# An antibody Fv against EutQ

The binder covers a surface of the ethanolamine utilization protein EutQ where short strands meet loops, mixing acidic side chains with arginines and exposed hydrophobic groups.

Target sequence: MTGVTVTKPSYSAAEDRDFGPAKIEHRTAGTALSKLGTYFMVFQEDFYSDPWQLQYEESIFVIKGQLRIREGDKVTVGDPGDLVVLPKGVIVEYGGDIGTEVVLSITPVNWRDEI

Starting binder: VH: DVQLQESGPSLVKPSQTLSLTCSVTGDLGKVLFLSWIRKFPGNRLEYMGYVLVLGTTSYNPSLKSRISITRDTSKNQYYLDLNSVTTEDTATYYCANRTGAYWGQGTLVTVSA VL: DIVLTQSPATLSVTPGNSVSLSCRASQSVGSELHWYQQKSHESPRLLIKYAKRRMSGIPSRFRGRGRGTRFRLSINSVETEDFGMYFCQQTKEFPRTFGGGTKLEIK

Predicted starting complex, target first:
């Protein structure tokens, strides 16, 4: 795991998991990256995740569809080509139209080790 | 599991402040928002507002400046204050989490002279 | 505020029969319509979130459907434990609002 590498969509049932209304894949798992984690999400249902308080900084690039990030009563919309940025500590719910695809990155990816 | 429980007086006189406490025990991570809801005689429910665990609040405009929702994180307690009450504020008061999965038992508050 | 209108106000049913409860919103709430049950002397209990998603532990005889402004809650083969009040709630816009309720009672 050295140098420049490429990860490809696996869509493995053993490694994929649900995140609220979406399937999520950790696309940098097993790579040489130690701080940055990158995930791909596909929204499969039309509801919002439960509230989550971010333990990390996050950015989300919208590939297609429409992402909706709800923060209390405020909804921030991401259309294709948009970058949505989420500071550490915000409390949000994740939603989007069925078929919405996004790529998100977090830092630090090992945030669970610090809590 | 999370448990929510309301406490406070059951009788308040008109023009006074109604003050209630919601105590939270168990898995505190499941309560990032604490909401207050009331049920009037005749089964009408009203969402009063919420406070985030970090202190930010949002209130139903119908209650204007009469309402205050606060918290004490060291005690895992959340508070409702409703000023200048009238008999129309007689209701059963509940605290609940954001998703509605956890509710307190409710406490009836009667506003009467 | 988004007004939710529930009908009928009261529904009398013999156990074993099926019923359907209606909730209509004054403007679209998408799928952000939720159903609560409240029995006498109890707190509201969330049955169905987001129009059709049953909460854990809710029997399959409870089914929700709808989107936008028109929603229904069906209860197939009503059991004696199902009698009580049913409320719809929207979370699309603040303040969250509830319908006026439907009382399900024994015939």
């Amino acid at each position: 795991m050295t140098g420049v590498t490429v990860t490809k969509p696996s869509y493995s049932a053993a490694e994929d998991r649900d995140f609220g209304p979406a399937k999520i894949e950790h696309r940098t798992a097993g790579t040489a990256l130690s701080k940055l984690g990158t995930y791909f999400m596909v929204f499969q249902e039309d509801f919002y995740s439960d509230p989550w308080q971010l333990q990390y900084e996050e950015s989300i690039f919208v590939i297609k569809g429409q992402l909706r990030i709800r923060e209390g009563d405020k909804v921030t919309v991401g259309d294709p080509g948009d970058l949505v940025v989420l500071p550490k500590g915000v409390i949000v719910e994740y939603g989007g139209d069925i078929g919405t695809e996004v790529v998100l990155s977090i830092t630090p990816v090992n945030w669970r080790d610090e809590i | 599991d999370v448990q929510l429980q309301e406490s406070g007086p059951s009788l308040v006189k008109p023009s006074q402040t109604l003050s209630l406490t919601c105590s939270v025990t168990g898995d505190l991570g499941k309560v990032l928002f604490l909401s207050w809801i009331r049920k009037f005689p005749g089964n009408r429910l009203e969402y009063m507002g919420y406070v985030l665990v970090l202190g930010t609040t949002s209130y139903n405009p119908s209650l204007k400046s009469r309402i205050s929702i606060t918290r004490d994180t060291s005690k895992n307690q959340y508070y409702l204050d409703l000023n200048s009450v009238t008999t129309e504020d007689t209701a059963t008061y509940y605290c609940a989490n954001r998703t509605g999965a956890y509710w307190g038992q409710g406490t009836l508050v009667t506003v009467s002279a | 505020d988004i007004v939710l209108t529930q009908s009928p106000a009261t529904l009398s049913v013999t156990p074993g029969n099926s019923v359907s409860l209606s909730c209509r919103a004054s403007q679209s709430v998408g799928s952000e319509l939720h159903w609560y049950q409240q029995k006498s002397h109890e707190s509201p209990r969330l049955l169905i979130k987001y129009a059709k998603r049953r909460m854990s532990g809710i029997p399959s005889r409870f089914r929700g459907r709808g989107r936008g402004t028109r929603f229904r809650l069906s209860i197939n083969s009503v059991e004696t434990e199902d009698f009580g009040m049913y409320f719809c709630q929207q979370t699309k816009e603040f303040p969250r609002t509830f319908g006026g309720g439907t009382k399900l009672e024994i015939k």

The prefixes H: and L: mark the binder's heavy and light chains, and unprefixed residues belong to the target. Numbering is sequential along each chain. All structures and binding effects here are computed, and none has been tested experimentally. The starting design is our first running best.

## The Asp73 loop and Arg70

Q: Does L:phenylalanine 94 to arginine strengthen or weaken the complex?

A: It greatly weakens the predicted complex. L:Phe94, in CDR-L3, rests against Asp73. Arginine might seem a natural partner for that acid, but the mutant finds no reliable binding position, suggesting that the ring's packing matters more.

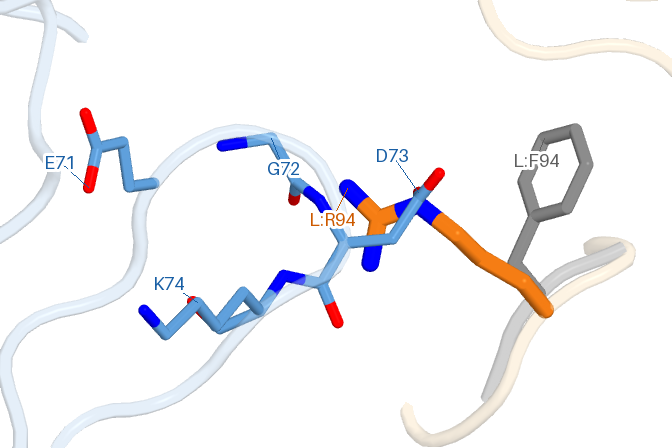
L:Phe94 to arginine, overlaid on the earlier pose near Asp73, with the old side chain gray, the new one orange and target residues blue. Only one of the repeated predictions is pictured each time, with dashes for its possible hydrogen bonds; only those that persist from model to model count as bonds in the text.

Q: True or false: combining H:leucine 32 to tyrosine, H:arginine 98 to methionine and L:tyrosine 50 to arginine loosens binding.

A: True; predicted binding is far weaker. Originally, H:Leu32 lies against Pro51, Trp52 and Ile91, H:Arg98 forms a salt bridge with Glu93, and L:Tyr50 meets Phe47, Tyr48 and Arg70. Methionine cannot keep that bridge, but without a dependable model we cannot single out a cause.

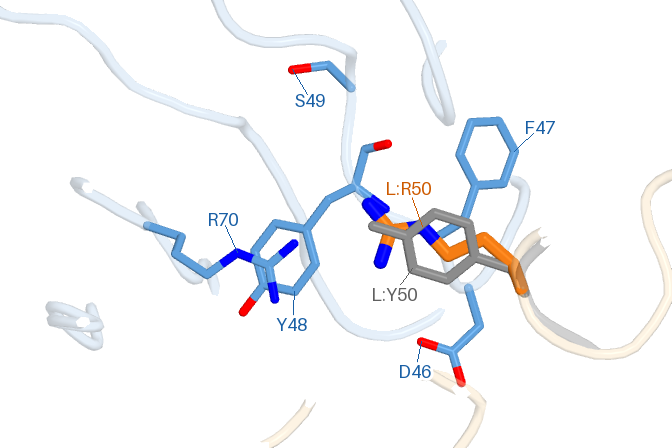
L:Tyr50 to arginine, overlaid on the earlier pose near Phe47, Tyr48 and Arg70.

Q: Is binding improved by H:valine 53 to phenylalanine, H:arginine 98 to lysine and L:glutamate 32 to aspartate?

A: No, predicted binding declines sharply. H:Val53 only grazes Ile91, while H:Arg98 pairs with Glu93 and L:Glu32 with Arg70. Both charges survive, so altered reach or the bulkier ring may be responsible, though the docking is too uncertain to tell.

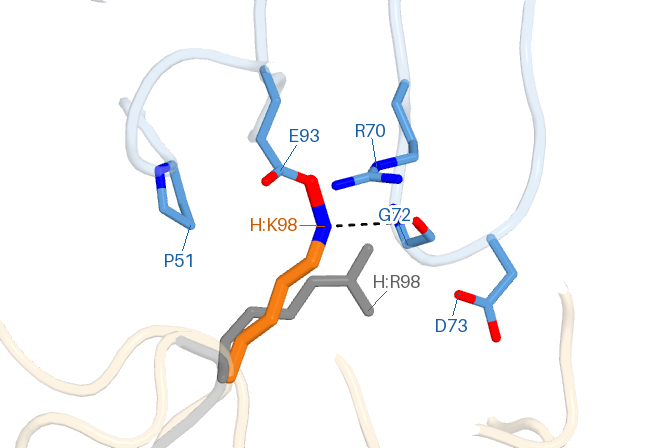
H:Arg98 to lysine beside Pro51, Arg70, Gly72 and Glu93.

## The heavy-chain loops and CDR-L1

Q: Does H:threonine 56 to lysine strengthen or weaken the complex?

A: Neither, by prediction. This CDR-H2 position makes no lasting target contact with either side chain, so the added charge apparently has no partner. We keep threonine.

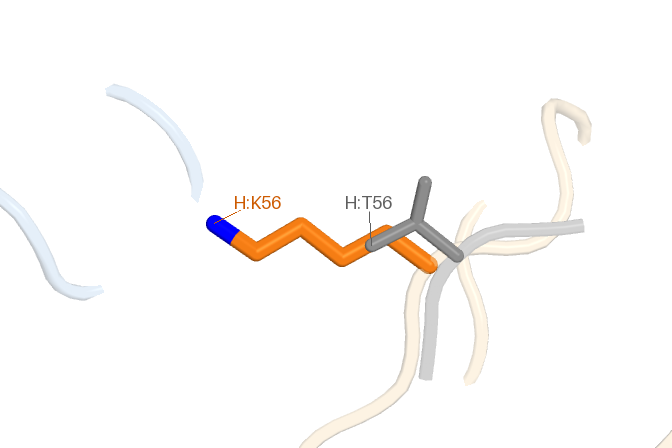
H:Thr56 to lysine, with no target residue close enough to draw.

Q: True or false: the L:glutamate 32 to lysine mutant binds less tightly than the running best.

A: True, it is predicted to bind much less tightly. The glutamate leans on Tyr48 and pairs with Arg70, whereas the mutant has no convincing placement. Lysine probably turns that attraction into repulsion.

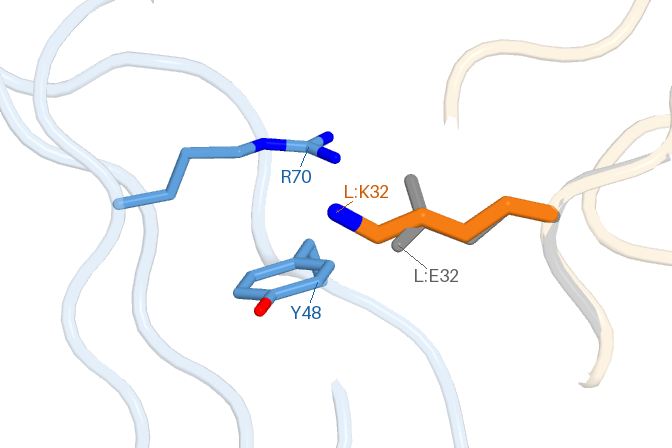
L:Glu32 to lysine, overlaid on the earlier pose beside Tyr48 and Arg70.

Q: Does H:arginine 98 to histidine improve binding?

A: No, computed binding declines. Although close to the positive Arg70, this CDR-H3 arginine bridges to Glu93 and hydrogen-bonds to the Gly72 backbone. Histidine, shorter and mostly neutral, keeps only the packing on Pro51. H:Phe33 and H:Leu52 also lose Ile91, so the arginine may help seat its neighbours.

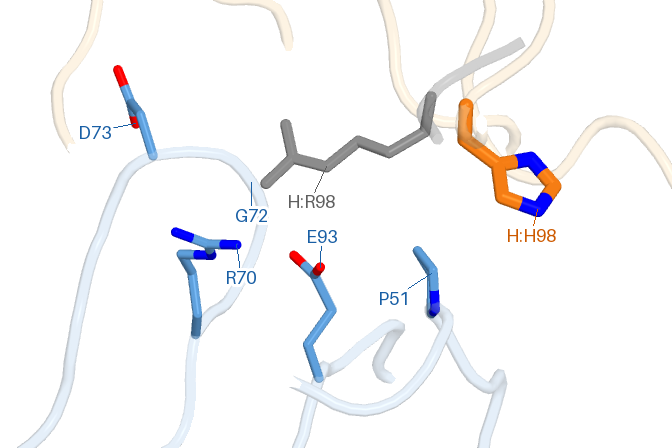
H:Arg98 to histidine among Pro51, Arg70, Gly72 and Glu93.

Q: Does H:threonine 99 to aspartate strengthen or weaken the complex?

A: It weakens the modelled complex. Threonine just brushes Asp50 and Pro51. Aspartate brings a negative charge close to Asp50, and repulsion is the likely cost.

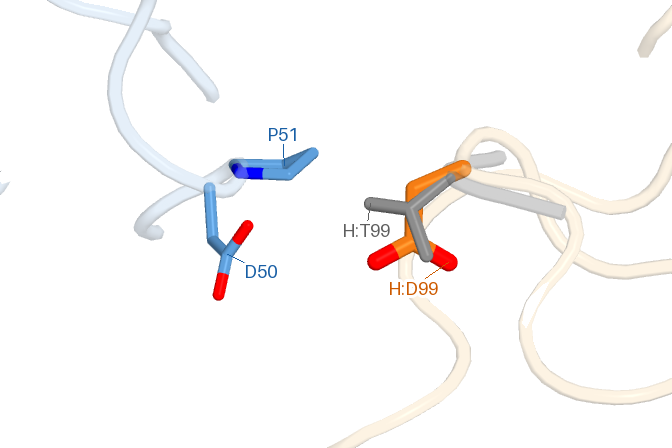
H:Thr99 to aspartate near Asp50 and Pro51.

## Around Tyr48, Pro51 and Asp73

Q: True or false: H:serine 58 to threonine, L:glutamate 32 to isoleucine and L:phenylalanine 94 to leucine together loosen binding.

A: True, and the predicted loss is large. H:Ser58 and L:Phe94 both meet Asp73 in the running best, and no trustworthy arrangement emerges for the mutant. Isoleucine cannot pair with Arg70, which fits the lysine result, but the other mutations may contribute.

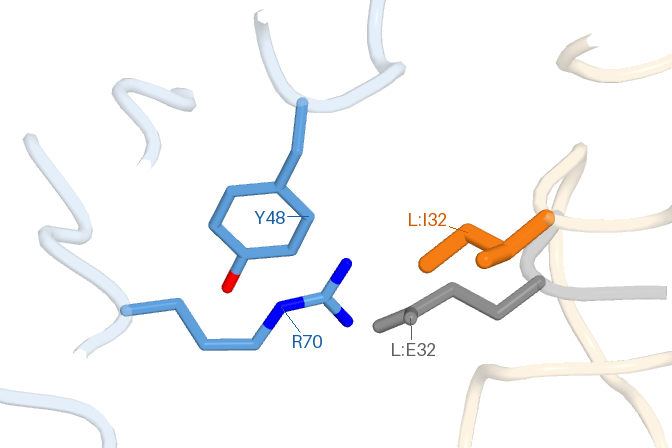
L:Glu32 to isoleucine beside Tyr48 and Arg70.

Q: Does binding improve with H:leucine 32 to phenylalanine, H:tyrosine 50 to tryptophan and L:serine 31 to arginine?

A: No, it is expected to be far weaker. Larger side chains replace the leucine on Pro51, the tyrosine bonded to Asp73 and the serine bonded to the Asp46 backbone. Crowding is plausible, but the model is too uncertain to locate it.

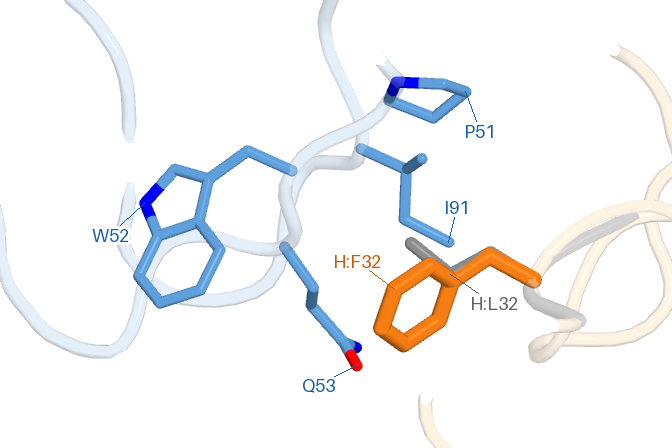
H:Leu32 to phenylalanine, overlaid on the earlier pose near Pro51, Trp52 and Ile91.

Q: Does L:tyrosine 50 to phenylalanine strengthen or weaken the complex?

A: Neither; the prediction is about level. This CDR-L2 ring still lies against Phe47 and Tyr48, while the hydrogen bond to Arg70 goes. The hydroxyl therefore seems dispensable, though tyrosine stays in the running best.

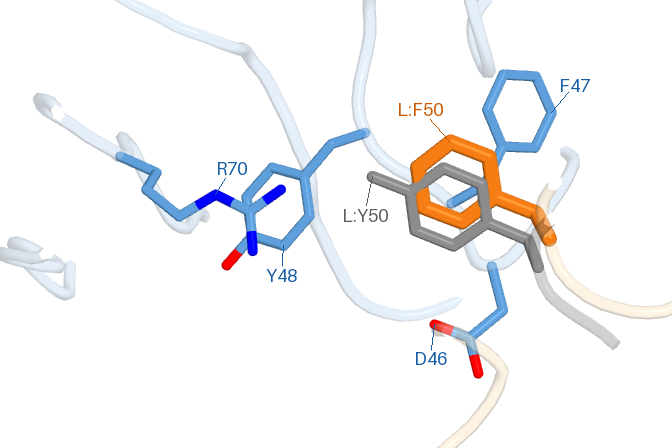
L:Tyr50 to phenylalanine beside Phe47, Tyr48 and Arg70.

Q: True or false: H:phenylalanine 33 to leucine, H:tyrosine 50 to asparagine and L:glutamate 32 to glycine together loosen binding.

A: True; computed binding falls steeply, with no well-defined complex. The mutant gives up a ring on Pro51, Gly72 and Ile91, the tyrosine reaching Asp73, and the acid facing Arg70. Any of these losses could matter.

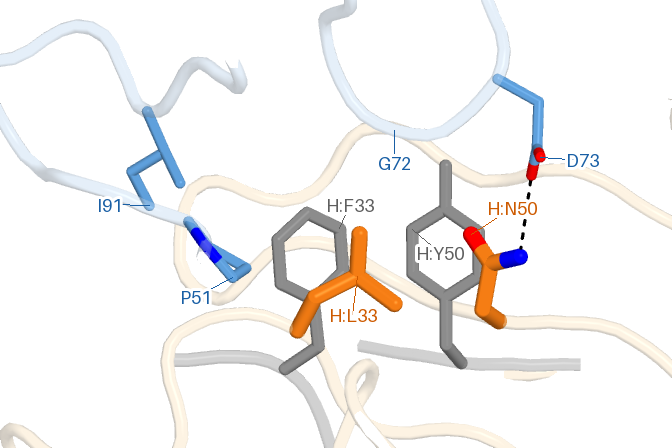
H:Phe33 to leucine and H:Tyr50 to asparagine near Pro51, Gly72, Asp73 and Ile91.

## The Ile91 strand

Q: Does H:leucine 54 to asparagine improve binding?

A: Yes, predicted binding improves, and this mutant becomes the running best. Leucine only skims Gln53 and Gly89, and asparagine makes no persistent contact, so the contacts do not explain the gain. A polar group may simply suit this edge of CDR-H2 better.

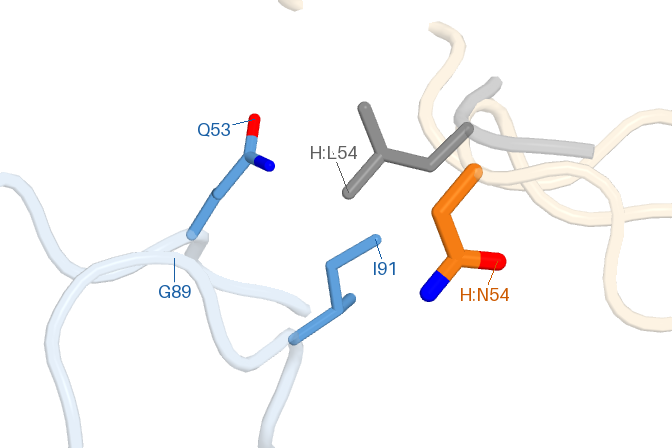
H:Leu54 to asparagine near Gln53, Gly89 and Ile91.

Q: Does H:phenylalanine 33 to tyrosine strengthen or weaken the complex?

A: It strengthens the predicted complex, and we carry it forward. The CDR-H1 ring keeps its packing on Pro51, Gly72 and Ile91, and the new hydroxyl can account for an added hydrogen bond to the Gly72 backbone. That bond probably supplies the gain.

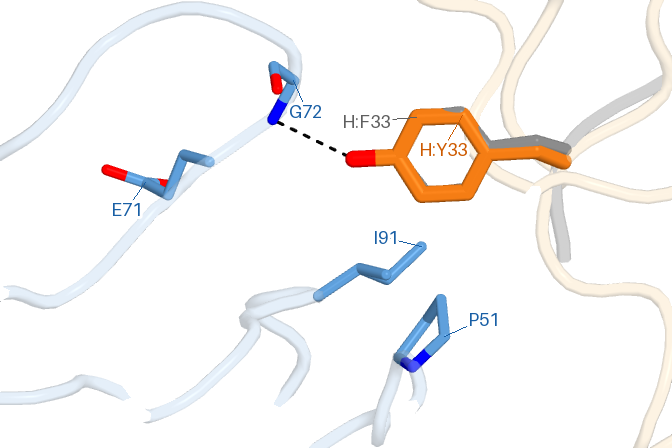
H:Phe33 to tyrosine beside Pro51, Gly72 and Ile91.

Q: True or false: H:tyrosine 33 to arginine, L:serine 31 to alanine and L:arginine 53 to asparagine together loosen binding.

A: True, by a wide predicted margin, and the binder's placement becomes uncertain. Gone are the ring on Pro51, the hydroxyl near Asp46, and the charge with which L:Arg53 pairs with Glu45. Their effects cannot be separated.

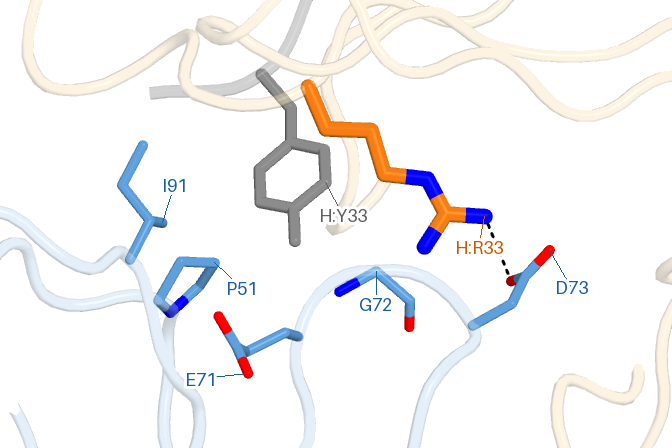
H:Tyr33 to arginine near Pro51, Gly72 and Ile91.

## The acidic loops and the heavy-chain edge

Q: Is binding improved by H:leucine 52 to threonine, H:alanine 101 to tyrosine and L:glycine 30 to arginine?

A: Yes, modelled binding improves, and all three join the running best. H:Thr52 touches Ile91 as leucine did. The other two positions previously had no firm contact. Now H:Tyr101 packs against and hydrogen-bonds to Asp50, while L:Arg30 forms salt bridges with Asp46 and Asp97, despite nearby Arg68.

H:Asn54 also settles against Ile91, hydrogen-bonding to Gln53 and the Gly89 backbone. The credit belongs to the combination.

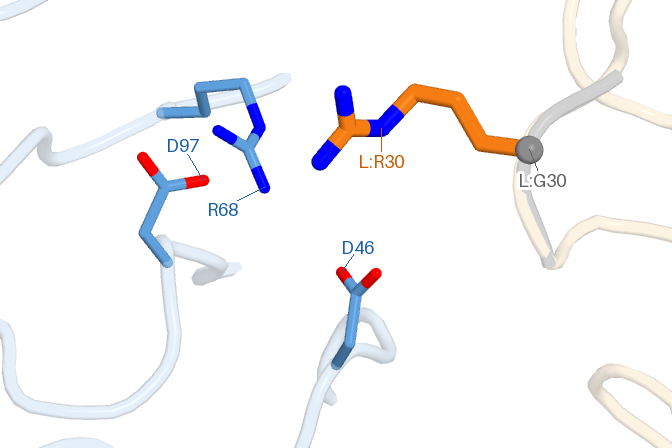
L:Gly30 to arginine beside Asp46, Arg68 and Asp97.

Q: Do H:tyrosine 50 to histidine, H:asparagine 54 to phenylalanine and L:serine 31 to isoleucine strengthen or weaken the complex?

A: They weaken it greatly in the prediction. H:His50 loses Asp73, as does the unchanged H:Ser58. H:Phe54 touches Ile91 but forfeits asparagine's hydrogen bonds, and L:Ile31 trades its bond to Asp46 for packing on Asp46 and Phe47. Nonpolar contact seems a poor substitute for this polar network.

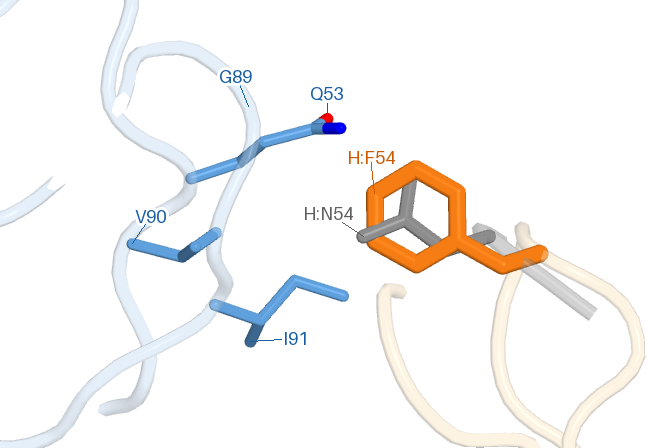
H:Asn54 to phenylalanine near Gln53, Gly89 and Ile91.

Q: True or false: H:leucine 32 to phenylalanine, H:serine 58 to arginine and L:tyrosine 50 to arginine together loosen binding.

A: True, predicted binding is weaker. H:Phe32 keeps leucine's partners, H:Arg58 bridges to Asp73, and L:Arg50 bridges to Asp50 while trading packing on Tyr48 for a backbone hydrogen bond. Meanwhile, L:Arg30 loses its bridge to Asp46 and H:Tyr50 its packing on Asp73. The new charge pairs may not repay what they displace.

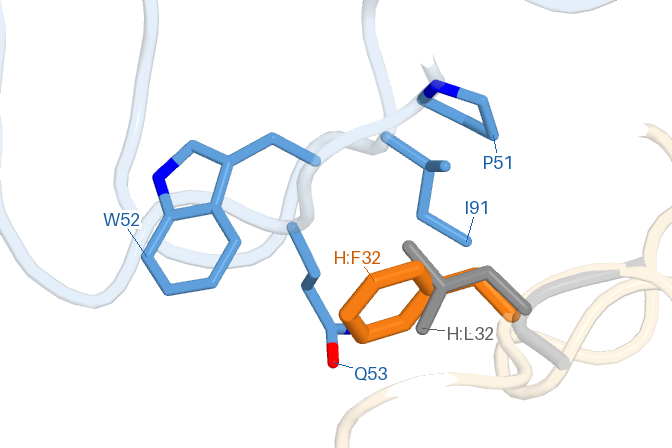
H:Leu32 to phenylalanine beside Pro51, Trp52, Gln53 and Ile91.

Q: Does H:tyrosine 101 to aspartate improve binding?

A: No, computed binding is on a par, and tyrosine stays. The contacts with Asp50 disappear at little cost, so they probably were not the main source of the earlier gain. Unlike H:Asp99, this aspartate does not sit close to Asp50, which may explain why it is tolerated.

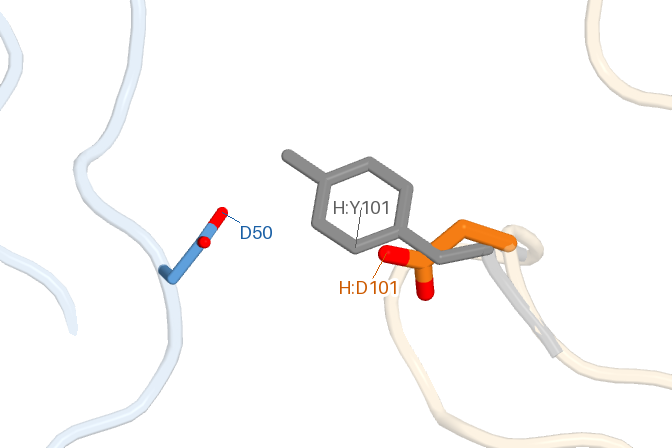
H:Tyr101 to aspartate near Asp50.

## The whole interface

The best design carries H:Tyr33, H:Thr52, H:Asn54, H:Tyr101 and L:Arg30. It is predicted to bind far better than the starting design, with a confidently modelled interface.

Final binder: VH: DVQLQESGPSLVKPSQTLSLTCSVTGDLGKVLYLSWIRKFPGNRLEYMGYVTVNGTTSYNPSLKSRISITRDTSKNQYYLDLNSVTTEDTATYYCANRTGYYWGQGTLVTVSA VL: DIVLTQSPATLSVTPGNSVSLSCRASQSVRSELHWYQQKSHESPRLLIKYAKRRMSGIPSRFRGRGRGTRFRLSINSVETEDFGMYFCQQTKEFPRTFGGGTKLEIK

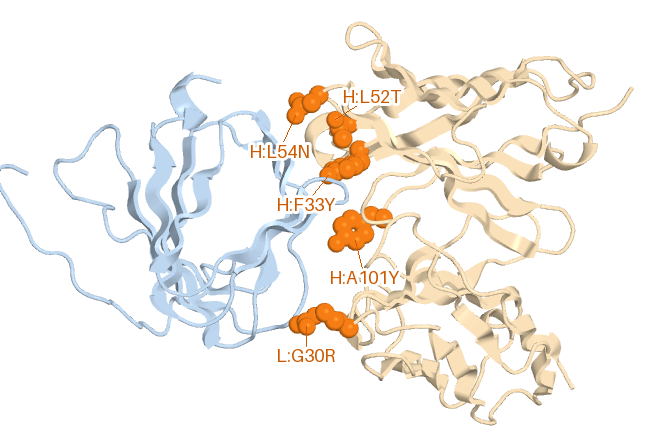
The final complex, with the target pale blue, the binder pale orange and side chains that differ from the start as orange spheres.

What does EutQ want? The predictions favor an acid facing Arg70 (L:Glu32), an arginine reaching Glu93 and Gly72 (H:Arg98), and a ring against Asp73 (L:Phe94). Over Pro51 and Ile91, they favor H:Tyr33, which combines packing with a backbone hydrogen bond, and a polar asparagine at H:54.

With less direct support, they favor keeping H:Leu32 on the hydrophobic patch, H:Tyr50 and H:Ser58 bonded to Asp73, and a ring at L:50 against Phe47 and Tyr48. The same holds for the small L:Ser31 at Asp46 and the arginines L:Arg30, L:Arg53 and L:Arg67 along the acidic rim. H:56 and H:101 appear more tolerant.

The predictions argue against a positive charge at L:32, an acid at H:99, histidine at H:98 and arginine at L:94. They also caution against changing several established contacts at once, even when new salt bridges result.